Designing a minibinder for ribonuclease VapC

The target is ribonuclease VapC from Hyphomicrobiales.

Target sequence: MRALFDVNALIALFTPDHPRADQTHQWLQQHEESGWATFPLTENGFVRVTSQPSFPQFRPIRDAVSMLDNAIKAGHHAFWPDNISITDAGLFDHAKLHGHRQITDAYLLALAVRNGGRLVTFDKRMTIESVRDAKQDHLIILG

Starting binder: DDDDDDDDDDRRRRRRSRKMLDYAEAELEREEERLRRRGGDDPPRPSRLAAALSLIKMYIVIALSFGDSRSPLARRVIEWFEEVKRRLQ

Folding the sequences together gives this model.
Amino acid sequence: MRALFDVNALIALFTPDHPRADQTHQWLQQHEESGWATFPLTENGFVRVTSQPSFPQFRPIRDAVSMLDNAIKAGHHAFWPDNISITDAGLFDHAKLHGHRQITDAYLLALAVRNGGRLVTFDKRMTIESVRDAKQDHLIILG
Amino acid sequence: DDDDDDDDDDRRRRRRSRKMLDYAEAELEREEERLRRRGGDDPPRPSRLAAALSLIKMYIVIALSFGDSRSPLARRVIEWFEEVKRRLQ
């Protein structure tokens, strides 16, 4: 199953000095046939965060874009369109969304399930219960 | 009329980048050709080797986007590549 990294995991993947870089690299190495995915929000989020001057491994916007583009072109990558809605009761069990801070993570998991992939995140609080059809193997929590 | 905006770290980084990418791409093409010849008439699925080599290419791109402090990642990528070759031989 192809891996959608959330923005924080994607940053760790692309930042060798990140405290979780080795863990993220090792996971992907152990699942090397999976490939990886992005969609508009993770791409935009990666560029925005890593191009902030306060980011420890800051890069100008054009360098952040070039790094991401070159990694995408290296292969085994899929771009997933932003084509689901948080309002879709067929995709989400809204009664199981227990906090406003989990909305984006639930959306990412549902997008991954729809595309036959899985979400990779560092958030130990993330669960599958708010996303219909999600199974445990659709959610990878690192660290 | 050489481009002088690459004189220092950018120029060295790009040259190392190109060399490492060329190496990884040559290995990928060689393994993909070998798999096609062994597969006969069947259209090849992405092999585990081809998937692994594509991922190694991504890591080379990531490593070469960083300047002077990338040697630990480069070592990991090289070790990983050699492991992949051993697994399939």
């Amino acid at each position: 199953m192809r891996a959608l990294f959330d923005v924080n995991a994607l940053i760790a993947l692309f930042t060798p000095d990140h405290p979780r870089a080795d863990q993220t690299h090792q996971w992907l190495q152990q699942h090397e046939e999976s490939g990886w995915a992005t969609f508009p929000l993770t791409e935009n989020g990666f560029v925005r965060v890593t191009s902030q001057p306060s980011f420890p491994q800051f890069r100008p916007i054009r360098d952040a874009v070039s790094m991401l583009d070159n990694a995408i072109k290296a292969g085994h990558h899929a771009f997933w369109p932003d084509n689901i809605s948080i309002t879709d009761a067929g995709l989400f069990d809204h009664a199981k969304l227990h906090g406003h801070r989990q909305i984006t993570d639930a959306y990412l998991l549902a997008l991954a399930v729809r595309n036959g992939g899985r979400l990779v995140t560092f958030d130990k609080r993330m669960t599958i219960e708010s996303v219909r059809d999600a199974k445990q193997d659709h959610l990878i929590i690192l660290g | 009329d050489d481009d002088d905006d690459d004189d220092d770290d950018d120029r060295r980084r790009r040259r190392r980048s190109r060399k490492m990418l060329d190496y990884a791409e040559a290995e990928l093409e060689r393994e993909e050709e070998r798999l096609r010849r062994r597969g006969g008439d069947d259209p090849p699925r992405p092999s585990r080797l081809a998937a692994a080599l594509s991922l190694i290419k991504m890591y080379i791109v990531i490593a070469l986007s960083f300047g002077d402090s990338r040697s630990p990642l480069a070592r990991r990528v090289i070790e990983w590549f050699e492991e992949v070759k051993r697994r399939l031989q």

All structures and binding effects here come from computation, not measurement.

Trial 1. The starting binder is the first baseline. Its Ala51 lies against target Glu33 and His76, Met58 against Leu13, Trp36 and Ala71, and Arg76 forms a salt bridge with Asp22. Do Ala51→Val, Met58→Arg and Arg76→Gln improve, impair or maintain binding? Prediction: they likely impair it. No reliable bound structure emerges. Putting a charge into a hydrophobic patch is one plausible cause, and losing the salt bridge is another.

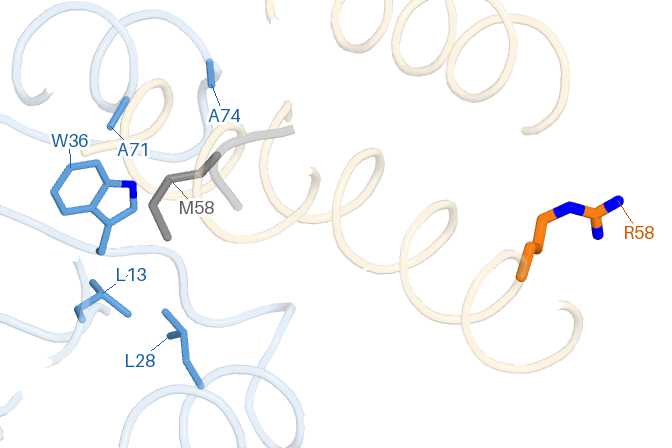
Met58→Arg, overlaid on the earlier pose with target Leu13, Leu28, Trp36, Ala71 and Ala74, with the old side chain gray, the new one orange and target residues blue. In every panel, a dashed line is a polar contact in that particular model; the text follows the consensus of the predictions, so the two can differ.

Trial 2. On helix 4, binder Ala74 has no lasting target contact, while Trp80 rests on target Gln29 and Glu32 and hydrogen-bonds to the latter. Do Ala74→Val and Trp80→Tyr leave binding intact? Prediction: yes, and they improve it greatly, becoming the baseline. Val74 stays off the target, and Tyr80 keeps the Gln29 contact and the Glu32 hydrogen bond. Binder Leu55 and Tyr59 now reach Gln29, and Tyr59 hydrogen-bonds to His25. The smaller ring may let helix 3 settle closer, though Val74 could also contribute.

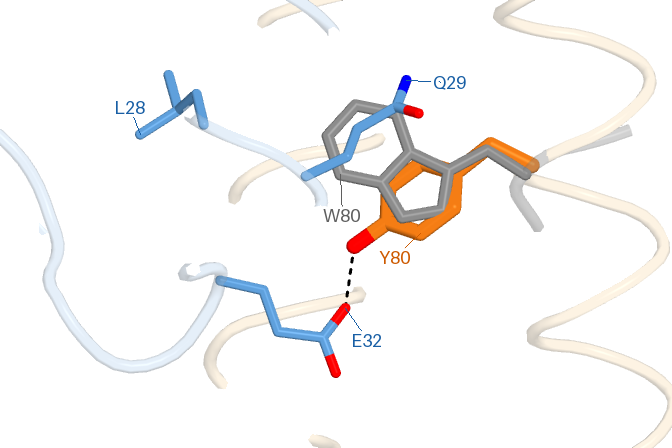
Trp80→Tyr with target Leu28, Gln29 and Glu32.

Trial 3. Binder Ala51 grazes target Glu32, Glu33 and His76, and Tyr80 hydrogen-bonds to Glu32. How do Ala51→Glu and Tyr80→Phe compare with the baseline? Prediction: they probably underperform it by far. The complex cannot be modelled with confidence. Glu51 would bring negative charge toward two target glutamates, and Phe80 lacks the bonding hydroxyl, so either could be responsible.

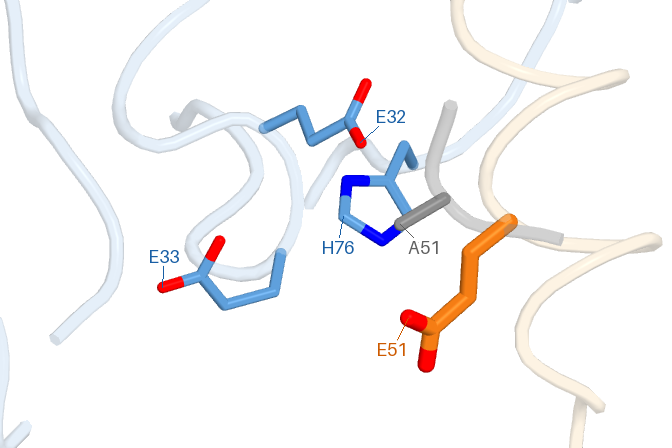
Ala51→Glu with target Glu32, Glu33 and His76.

Trial 4. Binder Ala52 just brushes target Glu32, with which Arg87 forms a salt bridge. Will Ala52→Phe and Arg87→Tyr let the binder engage the target more strongly? Prediction: no, much less strongly. No dependable binding arrangement is found. A bulky ring may not fit beside Glu32, and the salt bridge is removed at the same time.

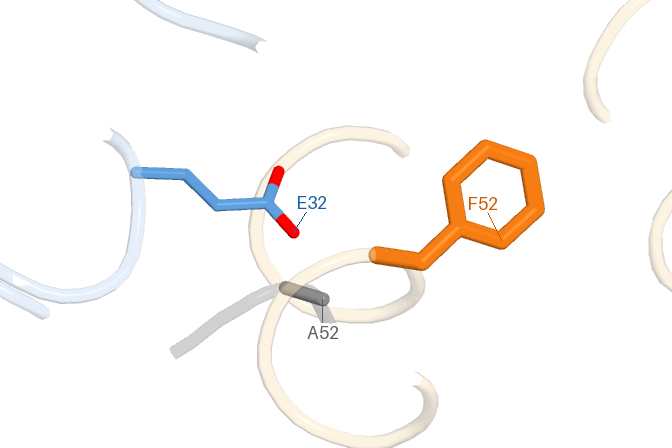
Ala52→Phe with target Glu32.

Trial 5. Binder Tyr80 touches target Gln29 and hydrogen-bonds to Glu32, which also pairs with Arg87. Do Tyr80→His and Arg87→Tyr improve, impair or maintain binding? Prediction: they likely improve it, and both join the baseline. Neither new residue holds a stable contact, but binder Ser47 gains a hydrogen bond to target Glu33 and Ala51 settles against His76. These changes do not clearly explain the gain. Since Tyr87 is tolerated here, Phe52 becomes the likelier problem in trial 4.

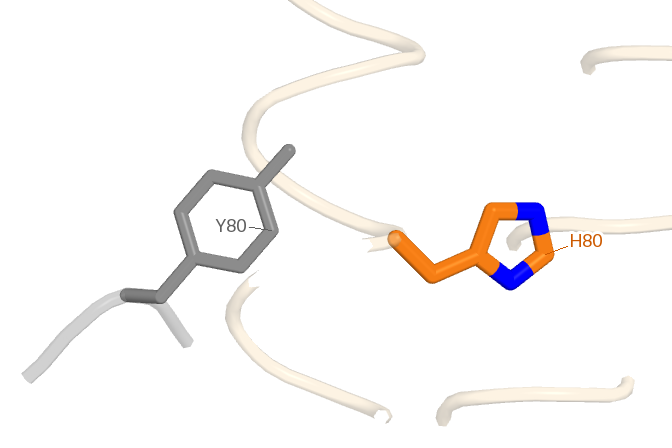
Tyr80→His, with the old binder overlaid on the new pose and no target residue near enough to draw.

Trial 6. Lys19, on binder helix 2, touches target Pro16 and forms a salt bridge with Asp22, while Ile62 rests on Phe14. Do Lys19→Tyr and Ile62→His leave binding intact? Prediction: no, they impair it severely. The binder's placement becomes uncertain. The pair removes a complementary charge and puts a polar ring against a hydrophobic one, and both may be costly.

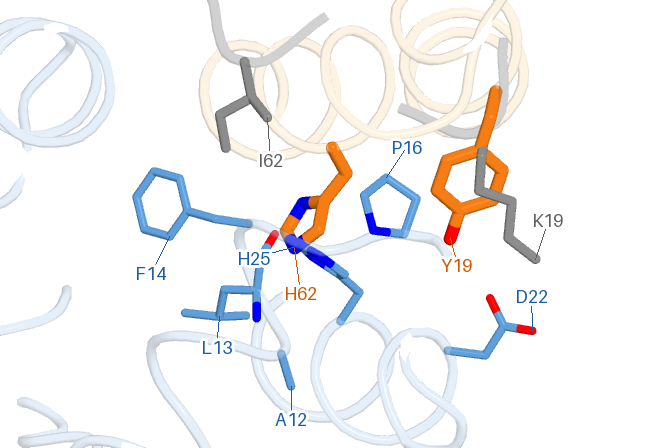
Ile62→His and Lys19→Tyr, overlaid on the earlier pose with target Ala12, Leu13, Phe14, Pro16, Asp22 and His25.

Trial 7. Binder Ala52 sits at the fringe of target Glu32, and Ile62 lies against Phe14. How do Ala52→Gln and Ile62→Glu compare with the baseline? Prediction: they probably fall far below it. No convincing complex forms in the model. Burying a carboxylate against Phe14 is a likely penalty, although Gln52 may also crowd the interface.

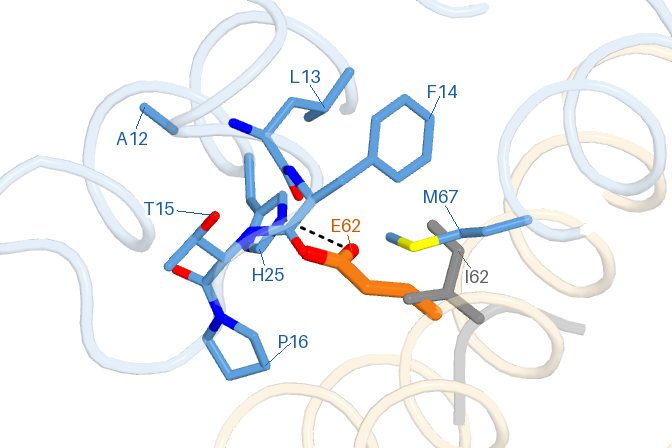
Ile62→Glu with target Ala12, Leu13, Phe14, Thr15, Pro16, His25 and Met67.

Trial 8. Binder Lys19 contacts target Pro16 and Asp22, and Val61 rests on Asn70. Will Lys19→Ile and Val61→Leu let the binder engage the target more strongly? Prediction: no, far less strongly. The binder finds no well-defined position. As in trial 6, the salt bridge to Asp22 is removed, which may matter, but the longer Leu61 could also fit poorly.

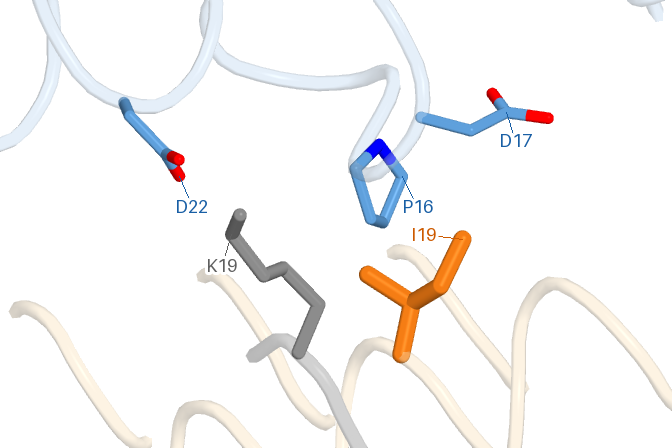
Lys19→Ile with target Pro16, Asp17 and Asp22.

Trial 9. Binder Met20 touches target Pro16, while Arg48 forms a salt bridge with Glu32 and lies along Glu33. Do Met20→Lys and Arg48→Tyr improve, impair or maintain binding? Prediction: they likely impair it greatly. Lys20 leaves the target, and Tyr48 retains only Glu33, through packing and a backbone hydrogen bond. The binder shifts, gaining some helix 3 contacts, while its Arg15 and Arg16 lose their salt bridges to target Asp17. The gains apparently fail to offset the losses.

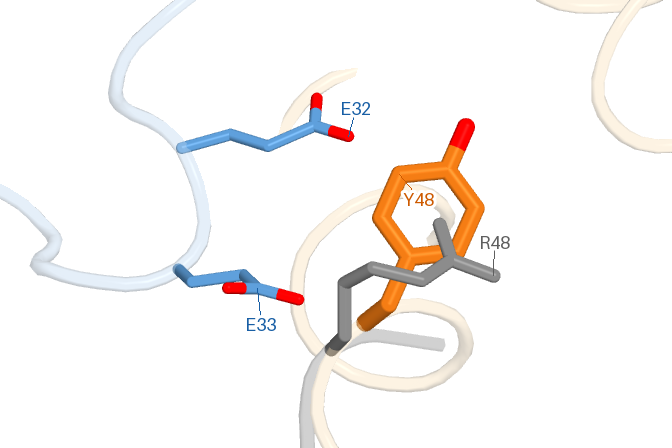
Arg48→Tyr with target Glu32 and Glu33.

Trial 10. Binder Ser54 rests on target Gly75, while Arg76 and His80 have no persistent target contact in this baseline. Do Ser54→Gln, Arg76→Phe and His80→Tyr leave binding intact? Prediction: no, they impair it heavily. No trustworthy bound structure results. The old contacts explain little, though Phe76 does remove a positive charge from a binder facing an acidic surface.

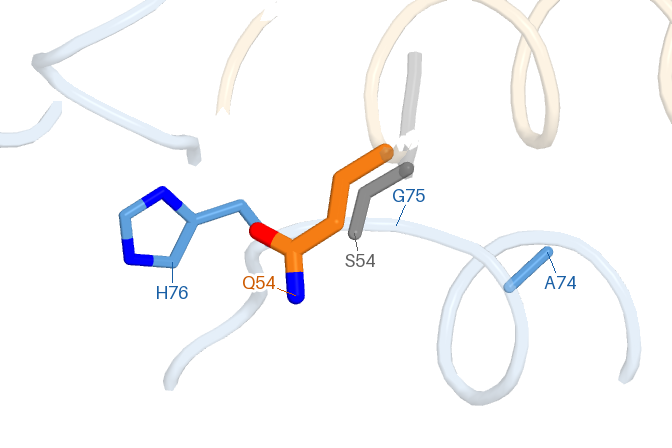
Ser54→Gln with target Ala74, Gly75 and His76.

Trial 11. Binder Arg34, on helix 2, forms a salt bridge with target Glu32, and Ala51 nestles against Glu32, Glu33 and His76. How do Arg34→Lys and Ala51→Ile compare with the baseline? Prediction: they probably underperform it badly. The binding geometry is left unresolved. Lysine preserves the charge, so suspicion falls more on branched Ile51 in a tight space, though arginine's reach may matter too.

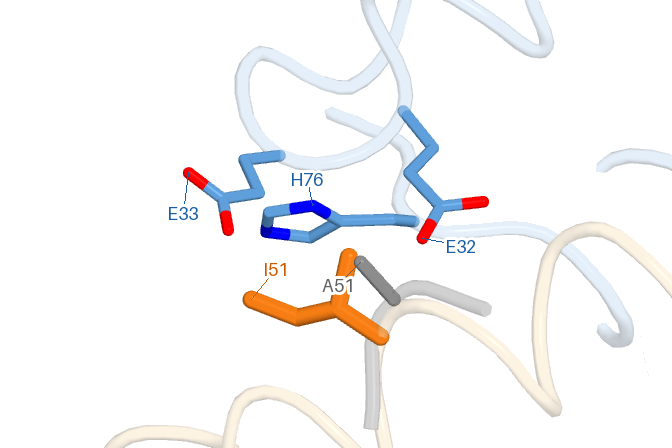
Ala51→Ile with target Glu32, Glu33 and His76.

Trial 12. Binder Ser47 hydrogen-bonds to target Glu33, Phe66 lies against Pro16 and Arg59, and Pro72 makes no regular contact. Will Ser47→Arg, Phe66→Asn and Pro72→Lys let the binder engage the target more strongly? Prediction: no, much less strongly. Asn66 hydrogen-bonds to target Arg59 and the Phe14 backbone, and Lys72 pairs with Asp22. However, Arg47 loses Glu33, and the binder shifts so that its Arg15 and Arg16 release Asp17. New polar contacts alone evidently do not ensure a gain.

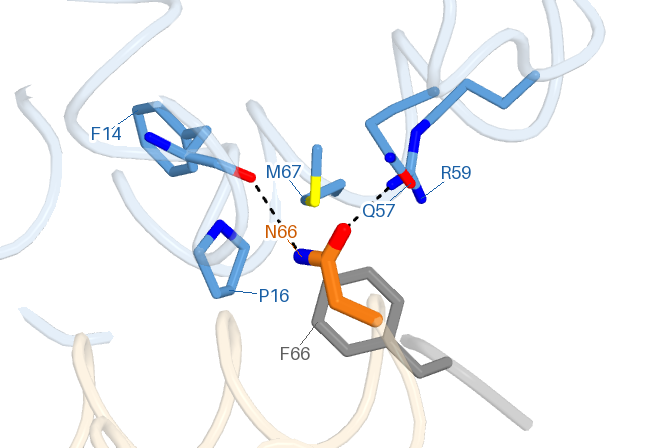
Phe66→Asn with target Phe14, Pro16, Gln57, Arg59 and Met67.

Trial 13. Binder Arg48 contacts target Glu32 and Glu33, Ser54 touches Gly75, and Phe66 rests on Pro16 and Arg59. Do Arg48→Lys, Ser54→Gln and Phe66→Asn improve, impair or maintain binding? Prediction: they likely improve it, and all three enter the baseline. Lys48 keeps only Glu33, Gln54 spans Gly75 and His76, and Asn66 makes the same hydrogen bonds as in trial 12. The binder shifts, bringing Pro46 onto target His76, Leu55 onto Glu32 and Met58 onto Leu13, which may account for the gain. The Asp17 salt bridges break here too, so their loss alone is unlikely to explain trials 9 and 12.

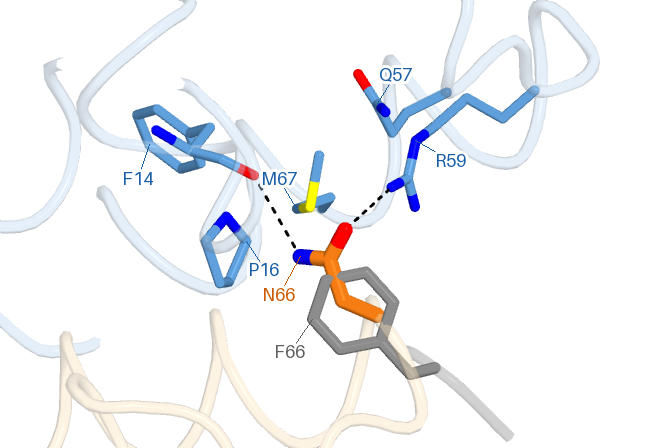
Phe66→Asn with target Phe14, Pro16, Gln57, Arg59 and Met67.

Trial 14. Binder Lys48 touches target Glu33, and Lys57 touches Ala74. Arg76 now pairs with Asp22, lies along His25, Gln26 and Gln29, and hydrogen-bonds to Gln29. Do Lys48→Arg, Lys57→Asn and Arg76→Glu leave binding intact? Prediction: no, they impair it sharply. No credible complex is obtained. Reversing the charge opposite Asp22 is the most obvious suspect, although it is not tested alone.

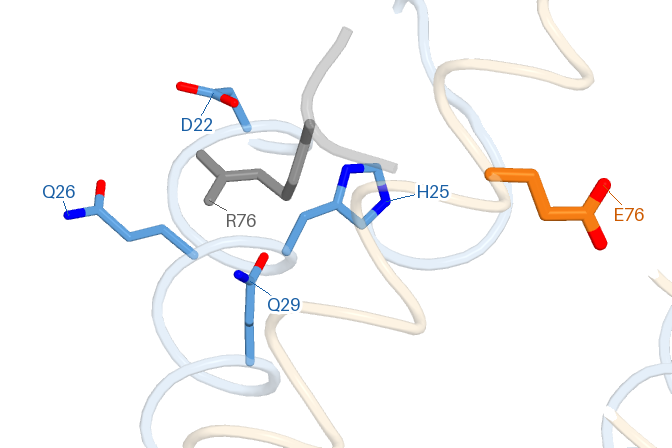
Arg76→Glu, overlaid on the earlier pose with target Asp22, His25, Gln26 and Gln29.

Trial 15. Binder Met58 fits against target Leu13, Leu28 and Trp36, and Ile62 against Phe14 and Pro16. How do Met58→Ile and Ile62→Val compare with the baseline? Prediction: they probably do far worse. The model cannot place the binder reliably. Both side chains remain hydrophobic but lose reach or bulk, suggesting that this patch needs the right shape as well as the right chemistry.

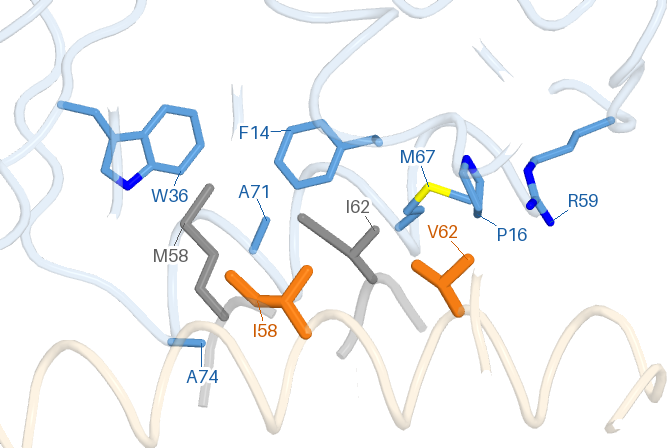
Met58→Ile and Ile62→Val with target Phe14, Pro16, Trp36, Arg59, Met67, Ala71 and Ala74.

Trial 16. Binder Ala51 touches target Glu32 and Glu33, Ala52 skims Glu32, and Arg76 stretches from Asp22 to Gln29. Will Ala51→His, Ala52→Gly and Arg76→Lys let the binder engage the target more strongly? Prediction: no, far less strongly. His51 hydrogen-bonds to target His76, but binder Pro46 and Lys48 lose their contacts. Lys76 holds Asp22 while giving up His25, Gln26 and Gln29. Bulk at 51, lysine's narrower contact and helix loosening by Gly52 may all contribute.

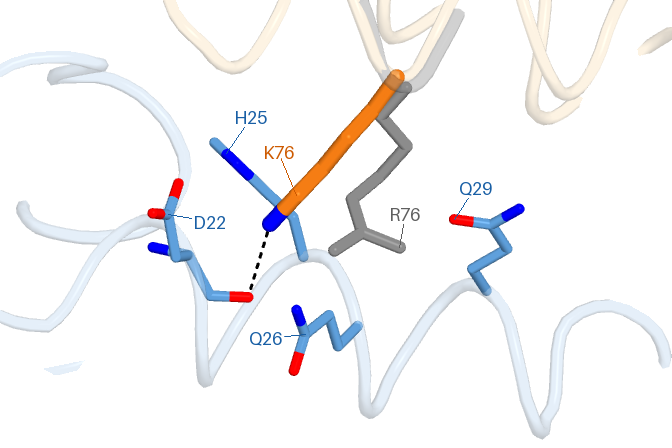
Arg76→Lys with target Asp22, His25, Gln26 and Gln29.

Trial 17. Binder Arg76 contacts target Asp22, His25, Gln26 and Gln29, and His80 now hydrogen-bonds to Gln29 and Glu32. Do Arg76→Phe and His80→Tyr improve, impair or maintain binding? Prediction: they likely impair it. Phe76 touches only Gln26 and Gln29, and Tyr80 hydrogen-bonds only to Glu32. Binder Met58 also loses target Leu28, and Ile62 loses Pro16. Tyr80 was part of an earlier gain, so losing the arginine seems the likelier cause.

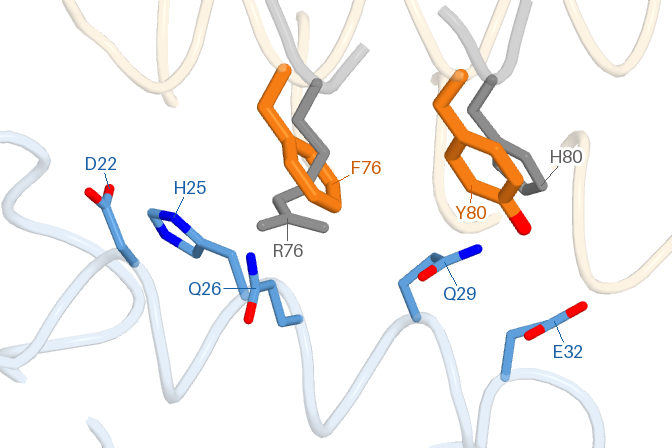
Arg76→Phe and His80→Tyr with target Asp22, His25, Gln26, Gln29 and Glu32.

The best design is that of trial 13, predicted to bind far better than the start, with a confidently modelled interface. It carries Arg48→Lys, Ser54→Gln, Phe66→Asn, Ala74→Val, Trp80→His and Arg87→Tyr.

Final binder: DDDDDDDDDDRRRRRRSRKMLDYAEAELEREEERLRRRGGDDPPRPSKLAAALQLIKMYIVIALSNGDSRSPLVRRVIEHFEEVKRYLQ

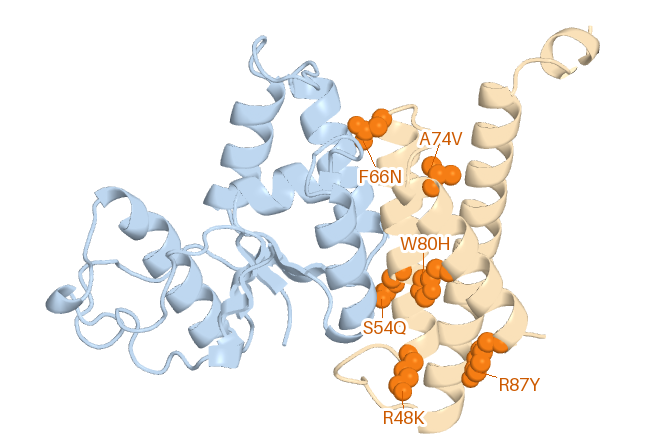
The final complex, with the target pale blue, the binder pale orange and side chains that differ from the start as orange spheres.

Because substitutions always came in groups, what this target wants at any single position is an inference. The predictions favor a hydrophobic center on binder helix 3: Leu55 and Tyr59 against target Leu28, Met58 reaching Leu13 and Trp36, and Ile62 covering Phe14 and Pro16.

Around that center, they favor polar side chains that suit their partners: Gln54 beside target Gly75 and His76, Asn66 bonding to Arg59 and the Phe14 backbone, Arg76 spanning Asp22 to Gln29, and His80 bonding to Gln29 and Glu32. Binder positions 51 and 52 appear best left as alanine.

The predictions argue against charged, polar or shorter residues at binder positions 58 and 62, bulk at 51 and 52, replacing Arg76, and acidic side chains facing target Asp22, Glu32 or Glu33.